# Fitting a minibinder to the strands of a LytTR domain

How can a small helical protein hold on to a surface that is partly greasy and partly charged? The target, an HTH LytTR-type domain-containing protein from Bacillota, presents strands and loops where aromatic rings and valines lie among acidic side chains and arginine. Covering nonpolar surface is generally favorable, but any polar group that loses its water needs a new partner.

The target sequence: MRIIVEEDPVLTETEVIVRCKETTPQVMEMLAALRSYDQRLTGEREGRTYLLEAGQVLYIESVDKRTFLYTCDGVYETPLRLYELEERLVSRDFIRAGKSVIVNFGKVQSICPDLGGRLRLTLENGEMVGVSRQYAPDIRKKLGIPEKGRNVK

The starting binder, 65 residues long: GAPAILRAFVERAAEEQAASEDPKAAFDRFFRELRELMEELGVSRPNPWYRYYWYTVARLRRARQ

All structures and binding outcomes here come from computation, not measurement. Each candidate carries one mutation and is compared with the parent sequence, the best design so far, which it replaces only if it ranks higher.

## N47S

Does N47S, in the binder's third helix, hurt binding?

Result: Yes, it hurts predicted binding badly. The binder's N47 rests against target Y70 and E127, and hydrogen bonds to both E127 and the backbone of T71. With serine, the model finds no reliable placement for the binder. Serine is polar too, but probably too short to bridge these partners, so N47 stays.

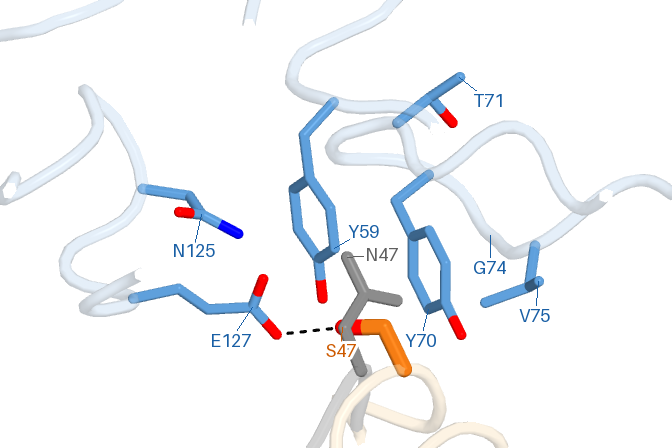
N47S, with the old side chain in gray, the new one in orange, and target residues including Y70, T71 and E127 in blue. Here and below, any dashes link polar atoms that lie close in one sampled model; the discussion ignores those that don't recur across predictions.

## Y55H

Is the Y55H candidate worse at binding the target than the parent sequence?

Result: No, it is predicted to be better. On the third helix, histidine does what tyrosine does, hydrogen bonding to target E61 and lying against E61 and V63. Elsewhere two salt bridges disappear, binder K24 to target E44 and binder R61 to target D64. The contacts therefore do not explain the gain. Y55H enters the parent sequence.

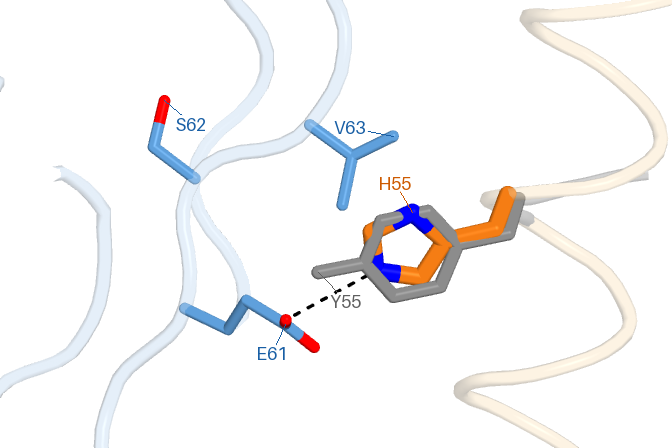
Y55H beside target E61, S62 and V63.

## R51F

Would R51F tighten or loosen the grip on the target?

Result: Loosen it greatly, the prediction says. From the third helix, R51 lies along target Y59 and Y70 and forms a salt bridge with E61. Phenylalanine offers nonpolar surface but no charge, which may be why no credible complex emerges. The parent sequence keeps arginine.

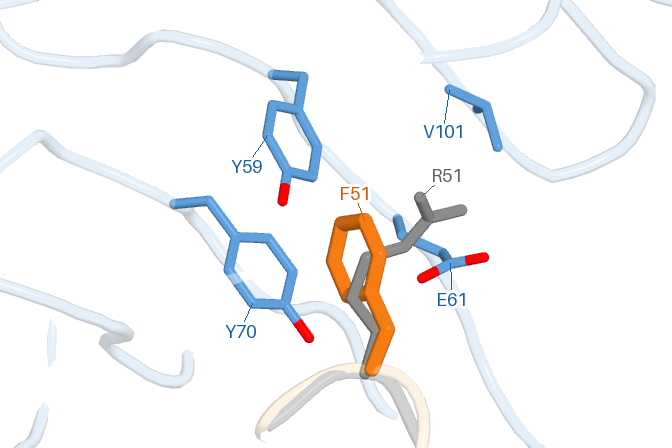
R51F, overlaid on the parent sequence's pose, near target Y59, E61 and Y70.

## F31K

Does F31K, in the second helix, leave binding intact?

Result: No, it impairs predicted binding. The binder's F31 leans on target R45 and E46. Lysine replaces that packing with a positive charge close to the same arginine, so repulsion is a likely cost. Binder N47 also loses a contact with target G74. The mutation is dropped.

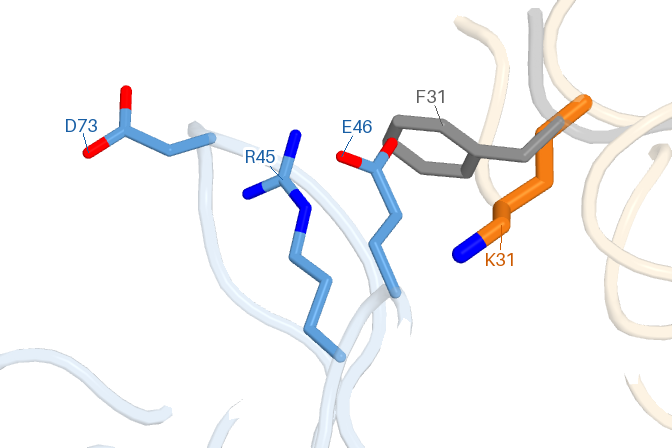
F31K next to target R45, E46 and D73.

## R62E

Does the charge reversal R62E hurt binding?

Result: No, predicted binding is essentially unchanged. Late in the third helix, R62 only grazes target D64, and glutamate makes no lasting contact. Binder R61 regains its salt bridge with target D64, with no evident benefit. Position 62 seems too peripheral to matter much, and the parent sequence stands.

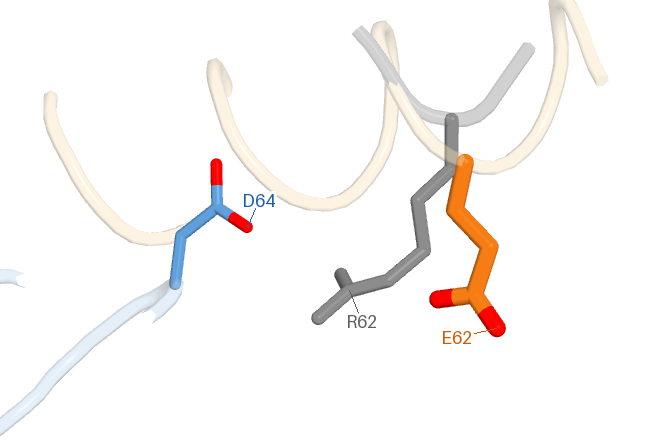
R62E with target D64.

## Y50S

Is the Y50S candidate a poorer binder than the parent sequence?

Result: Yes, it is predicted to be far poorer. Y50, on the third helix, covers target G74 and V75. Because glycine has no side chain, a broad ring can settle close to the strand there. Serine presumably leaves that patch bare, and the binder's position becomes uncertain. Y50 is retained.

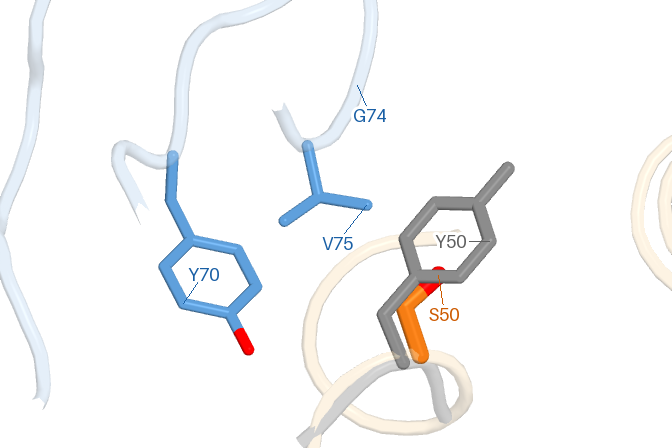
Y50S beside target Y70, G74 and V75.

## R51Y

Would R51Y strengthen or weaken the hold on the target?

Result: Weaken it sharply, according to the model. Arginine's contacts with target Y59, Y70 and E61 give way to a complex that cannot be placed with confidence. Tyrosine's hydroxyl can donate a hydrogen bond, but a rigid, neutral ring is apparently no substitute for the salt bridge to E61. R51 stays.

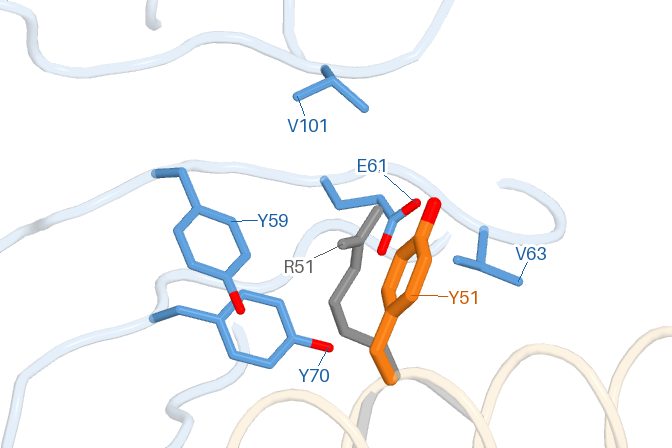
R51Y, superimposed on the parent sequence's pose, with target Y59, E61, V63 and Y70.

## P48R

Does P48R leave binding intact?

Result: Yes, computed binding is essentially untouched. Near the start of the third helix, P48 just brushes target E127. Arginine might seem a natural partner for that acid, yet it finds no stable contact, and binder R45 loses its hydrogen bond to the backbone of target G126. A nearby opposite charge does not guarantee a salt bridge. Proline is kept.

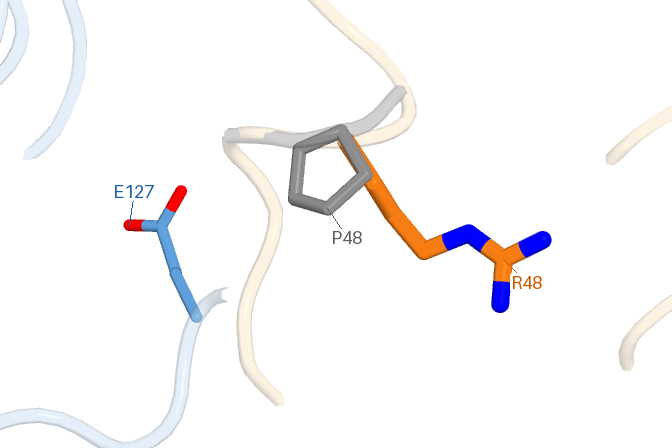
P48R near target E127.

## N47S alongside H55

Does N47S hurt binding now that the parent sequence carries H55?

Result: Yes, the predicted loss is again large. Here binder N47 touches target Y70, G74 and E127, with the same hydrogen bonds to E127 and the T71 backbone. Serine again yields no trustworthy arrangement, suggesting that asparagine's reach matters in both backgrounds. N47 remains.

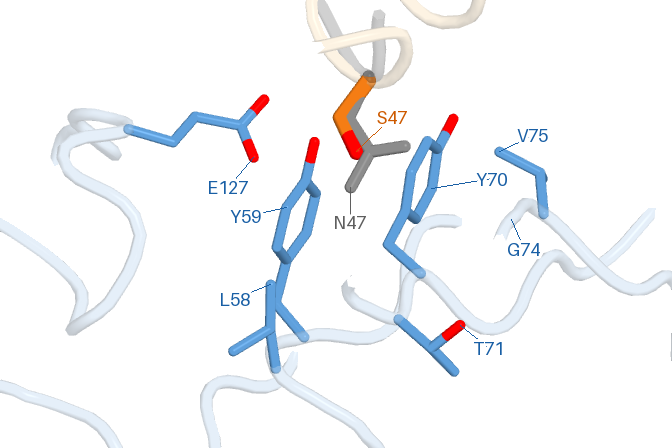
N47S among target Y70, T71, G74 and E127.

## F27D

Is the F27D candidate worse at binding than the parent sequence?

Result: No, it is computed to be better. On the second helix, F27 hardly reaches target V75, whereas aspartate forms a salt bridge with target R66. Other contacts appear too: binder F31 meets target V75, binder R35 pairs with target E46, and binder W54 settles against target V63, though binder N47 leaves target G74. Trading an underused ring for a charge pair plausibly drives the gain, perhaps helped by these shifts. F27D joins Y55H in the parent sequence.

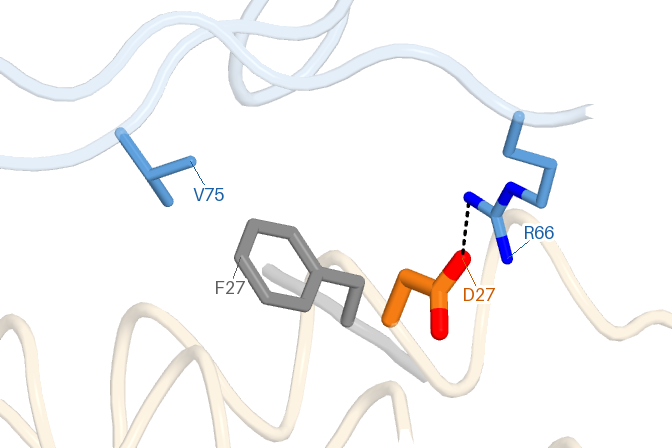
F27D with target R66 and V75.

## R51L

Would R51L tighten or loosen the grip?

Result: Loosen it, and by a wide predicted margin. Leucine might mimic the nonpolar stem that arginine lays against target Y59 and Y70, but it cannot pair with E61, and no dependable binding mode appears. With phenylalanine, tyrosine and leucine faring alike, the position seems to need arginine's charge, its reach, or both. R51 stays.

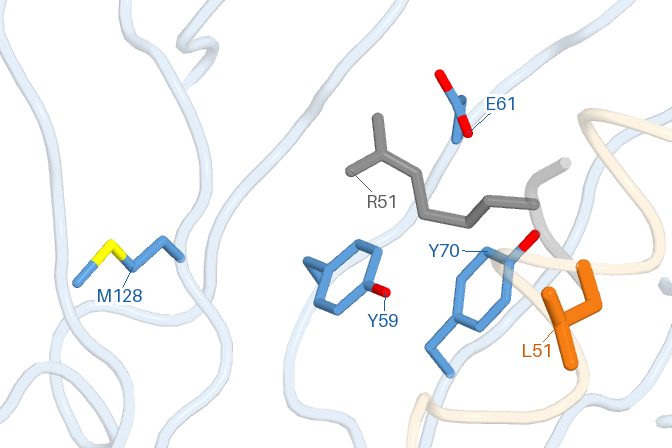
R51L, placed on the parent sequence's pose, near target Y59, E61 and Y70.

## Y50M

Does Y50M preserve binding?

Result: No, modelled binding weakens. Methionine keeps tyrosine's contact with target V75 but not with G74, and binder F31 slips off target V75. The setback is milder than serine's, consistent with a flexible nonpolar chain doing part of a flat ring's job. Tyrosine is kept.

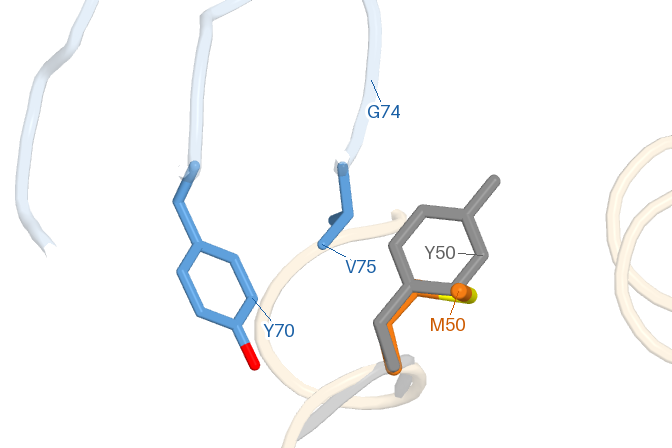
Y50M beside target Y70, G74 and V75.

## H55Y

Does H55Y, which restores the starting residue, hurt binding?

Result: Yes, it is predicted to hurt. Both rings hydrogen bond to target E61 and sit against E61 and V63, so the contacts again offer no explanation. The preference for histidine over tyrosine nevertheless holds with or without binder D27, and H55 stays.

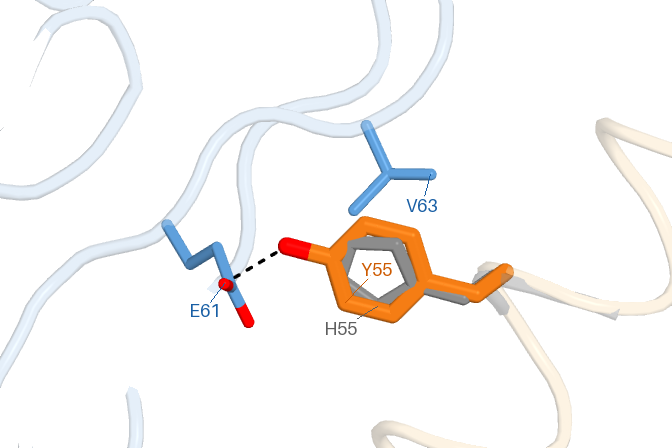
H55Y next to target E61 and V63.

## A58K

Is the A58K candidate worse at binding than the parent sequence?

Result: Yes, far worse in the prediction. A58, on the third helix, tucks against the target's loop residue D64. Lysine could in principle pair with that acid, but it holds no steady contact with the target. A long side chain probably does not fit where a methyl group does. The mutation is set aside.

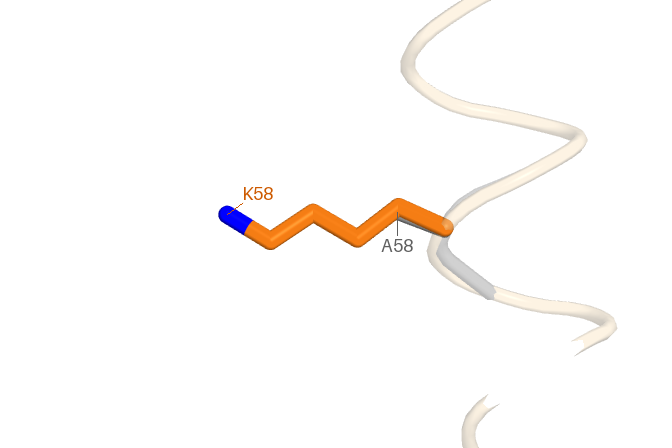
A58K, with the old binder laid onto the new pose and no target residue close enough to draw.

## W54L

Would W54L tighten or loosen the grip on the target?

Result: Neither, likely, as the two are predicted to bind about equally. From the third helix, W54 spans target V63, R66 and F68, while leucine touches only F68. Binder F31 also loses target E46, and binder D27 comes near the like charge of target E77. That all this is tolerated suggests tryptophan's full bulk is dispensable. The parent sequence is unchanged.

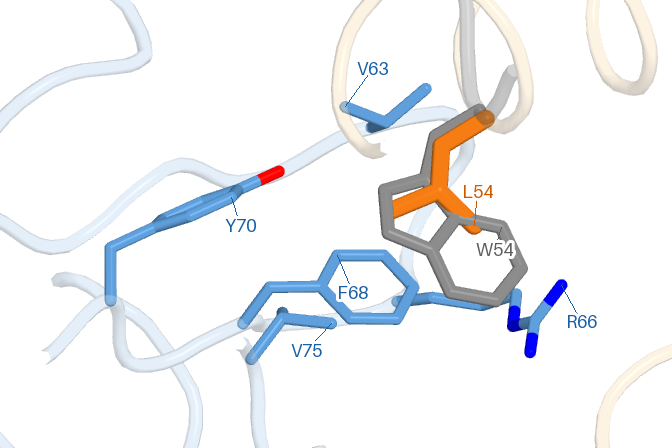
W54L among target V63, R66, F68, Y70 and V75.

## A58L

Does A58L leave binding intact?

Result: No, it is expected to impair binding. Leucine keeps alanine's contact with target D64 and adds V63, but more contact need not mean a better fit. Taken with lysine, it suggests that extra bulk here keeps the helix from seating well. A58 stays.

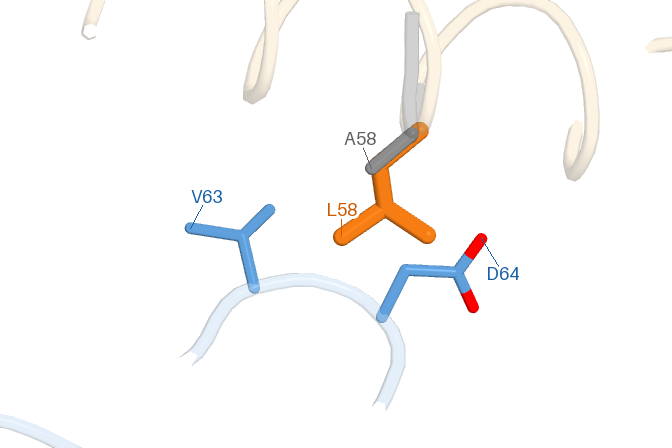
A58L beside target V63 and D64.

## H55K

Does H55K hurt binding?

Result: No, predicted binding is about the same. Lysine exchanges histidine's hydrogen bond and packing with target E61 for a salt bridge, and still touches target V63. Either way of engaging the acid appears to serve. With no gain, the parent sequence keeps histidine.

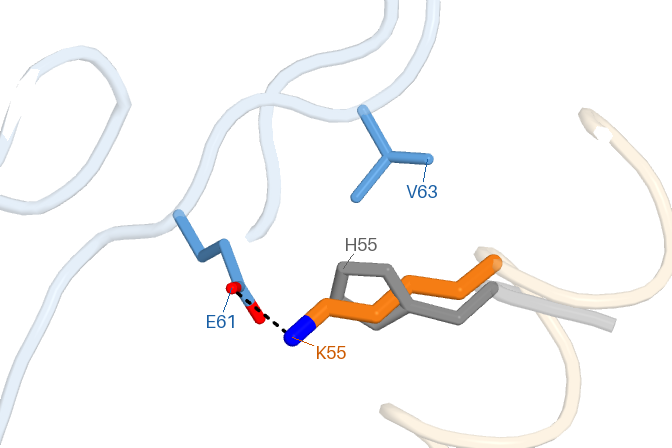
H55K with target E61 and V63.

## W54F

Is the W54F candidate worse at binding the target than the parent sequence?

Result: No, it is predicted to be better. Phenylalanine keeps tryptophan's contacts with target R66 and F68, gives up V63 and picks up V75. A single ring may fit this patch more neatly than tryptophan while covering more of it than leucine. W54F is carried forward.

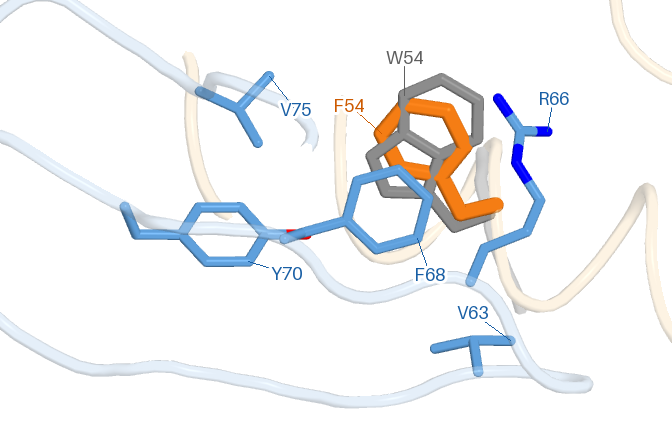
W54F among target V63, R66, F68, Y70 and V75.

## What does this target want from a binder?

The best design overall combines F27D, W54F and Y55H. It ranks far above the start in predicted binding, and its interface is modelled with confidence.

Its sequence: GAPAILRAFVERAAEEQAASEDPKAADDRFFRELRELMEELGVSRPNPWYRYYFHTVARLRRARQ

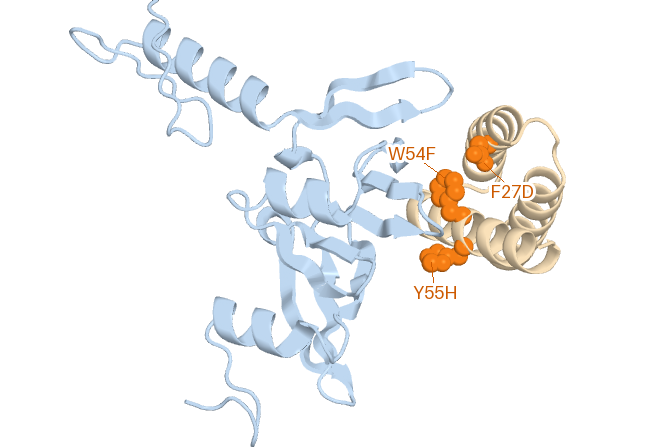
The whole final complex, with the target in pale blue, the binder in pale orange, and the side chains changed by F27D, W54F and Y55H as orange spheres.

The predictions favor a third helix anchored by binder N47, Y50 and R51. Position 47 suits an amide that reaches target E127 and the T71 backbone, and position 50 a broad ring over target G74 and V75. Position 51 suits arginine, which both lies along target Y59 and Y70 and pairs with E61.

Farther along the binder, they favor phenylalanine at 54 against target R66, F68 and V75, histidine or lysine at 55 facing target E61, and a small residue at 58 beside target D64. On the second helix, they favor aspartate at 27 for target R66 and a ring at 31 against target E46 and V75. Binder D28 and R35 also engage target E46, and the binder's loop residue R45 hydrogen bonds to the backbone of target G126, though no candidate tests these three directly.

The changes to avoid in the binder, by these predictions, are shortening 47, removing the ring at 50, putting a neutral ring or leucine at 51, adding bulk at 58, and placing a positive charge at 31 next to target R45. The charge changes tried at the binder's peripheral positions 48 and 62 make little predicted difference.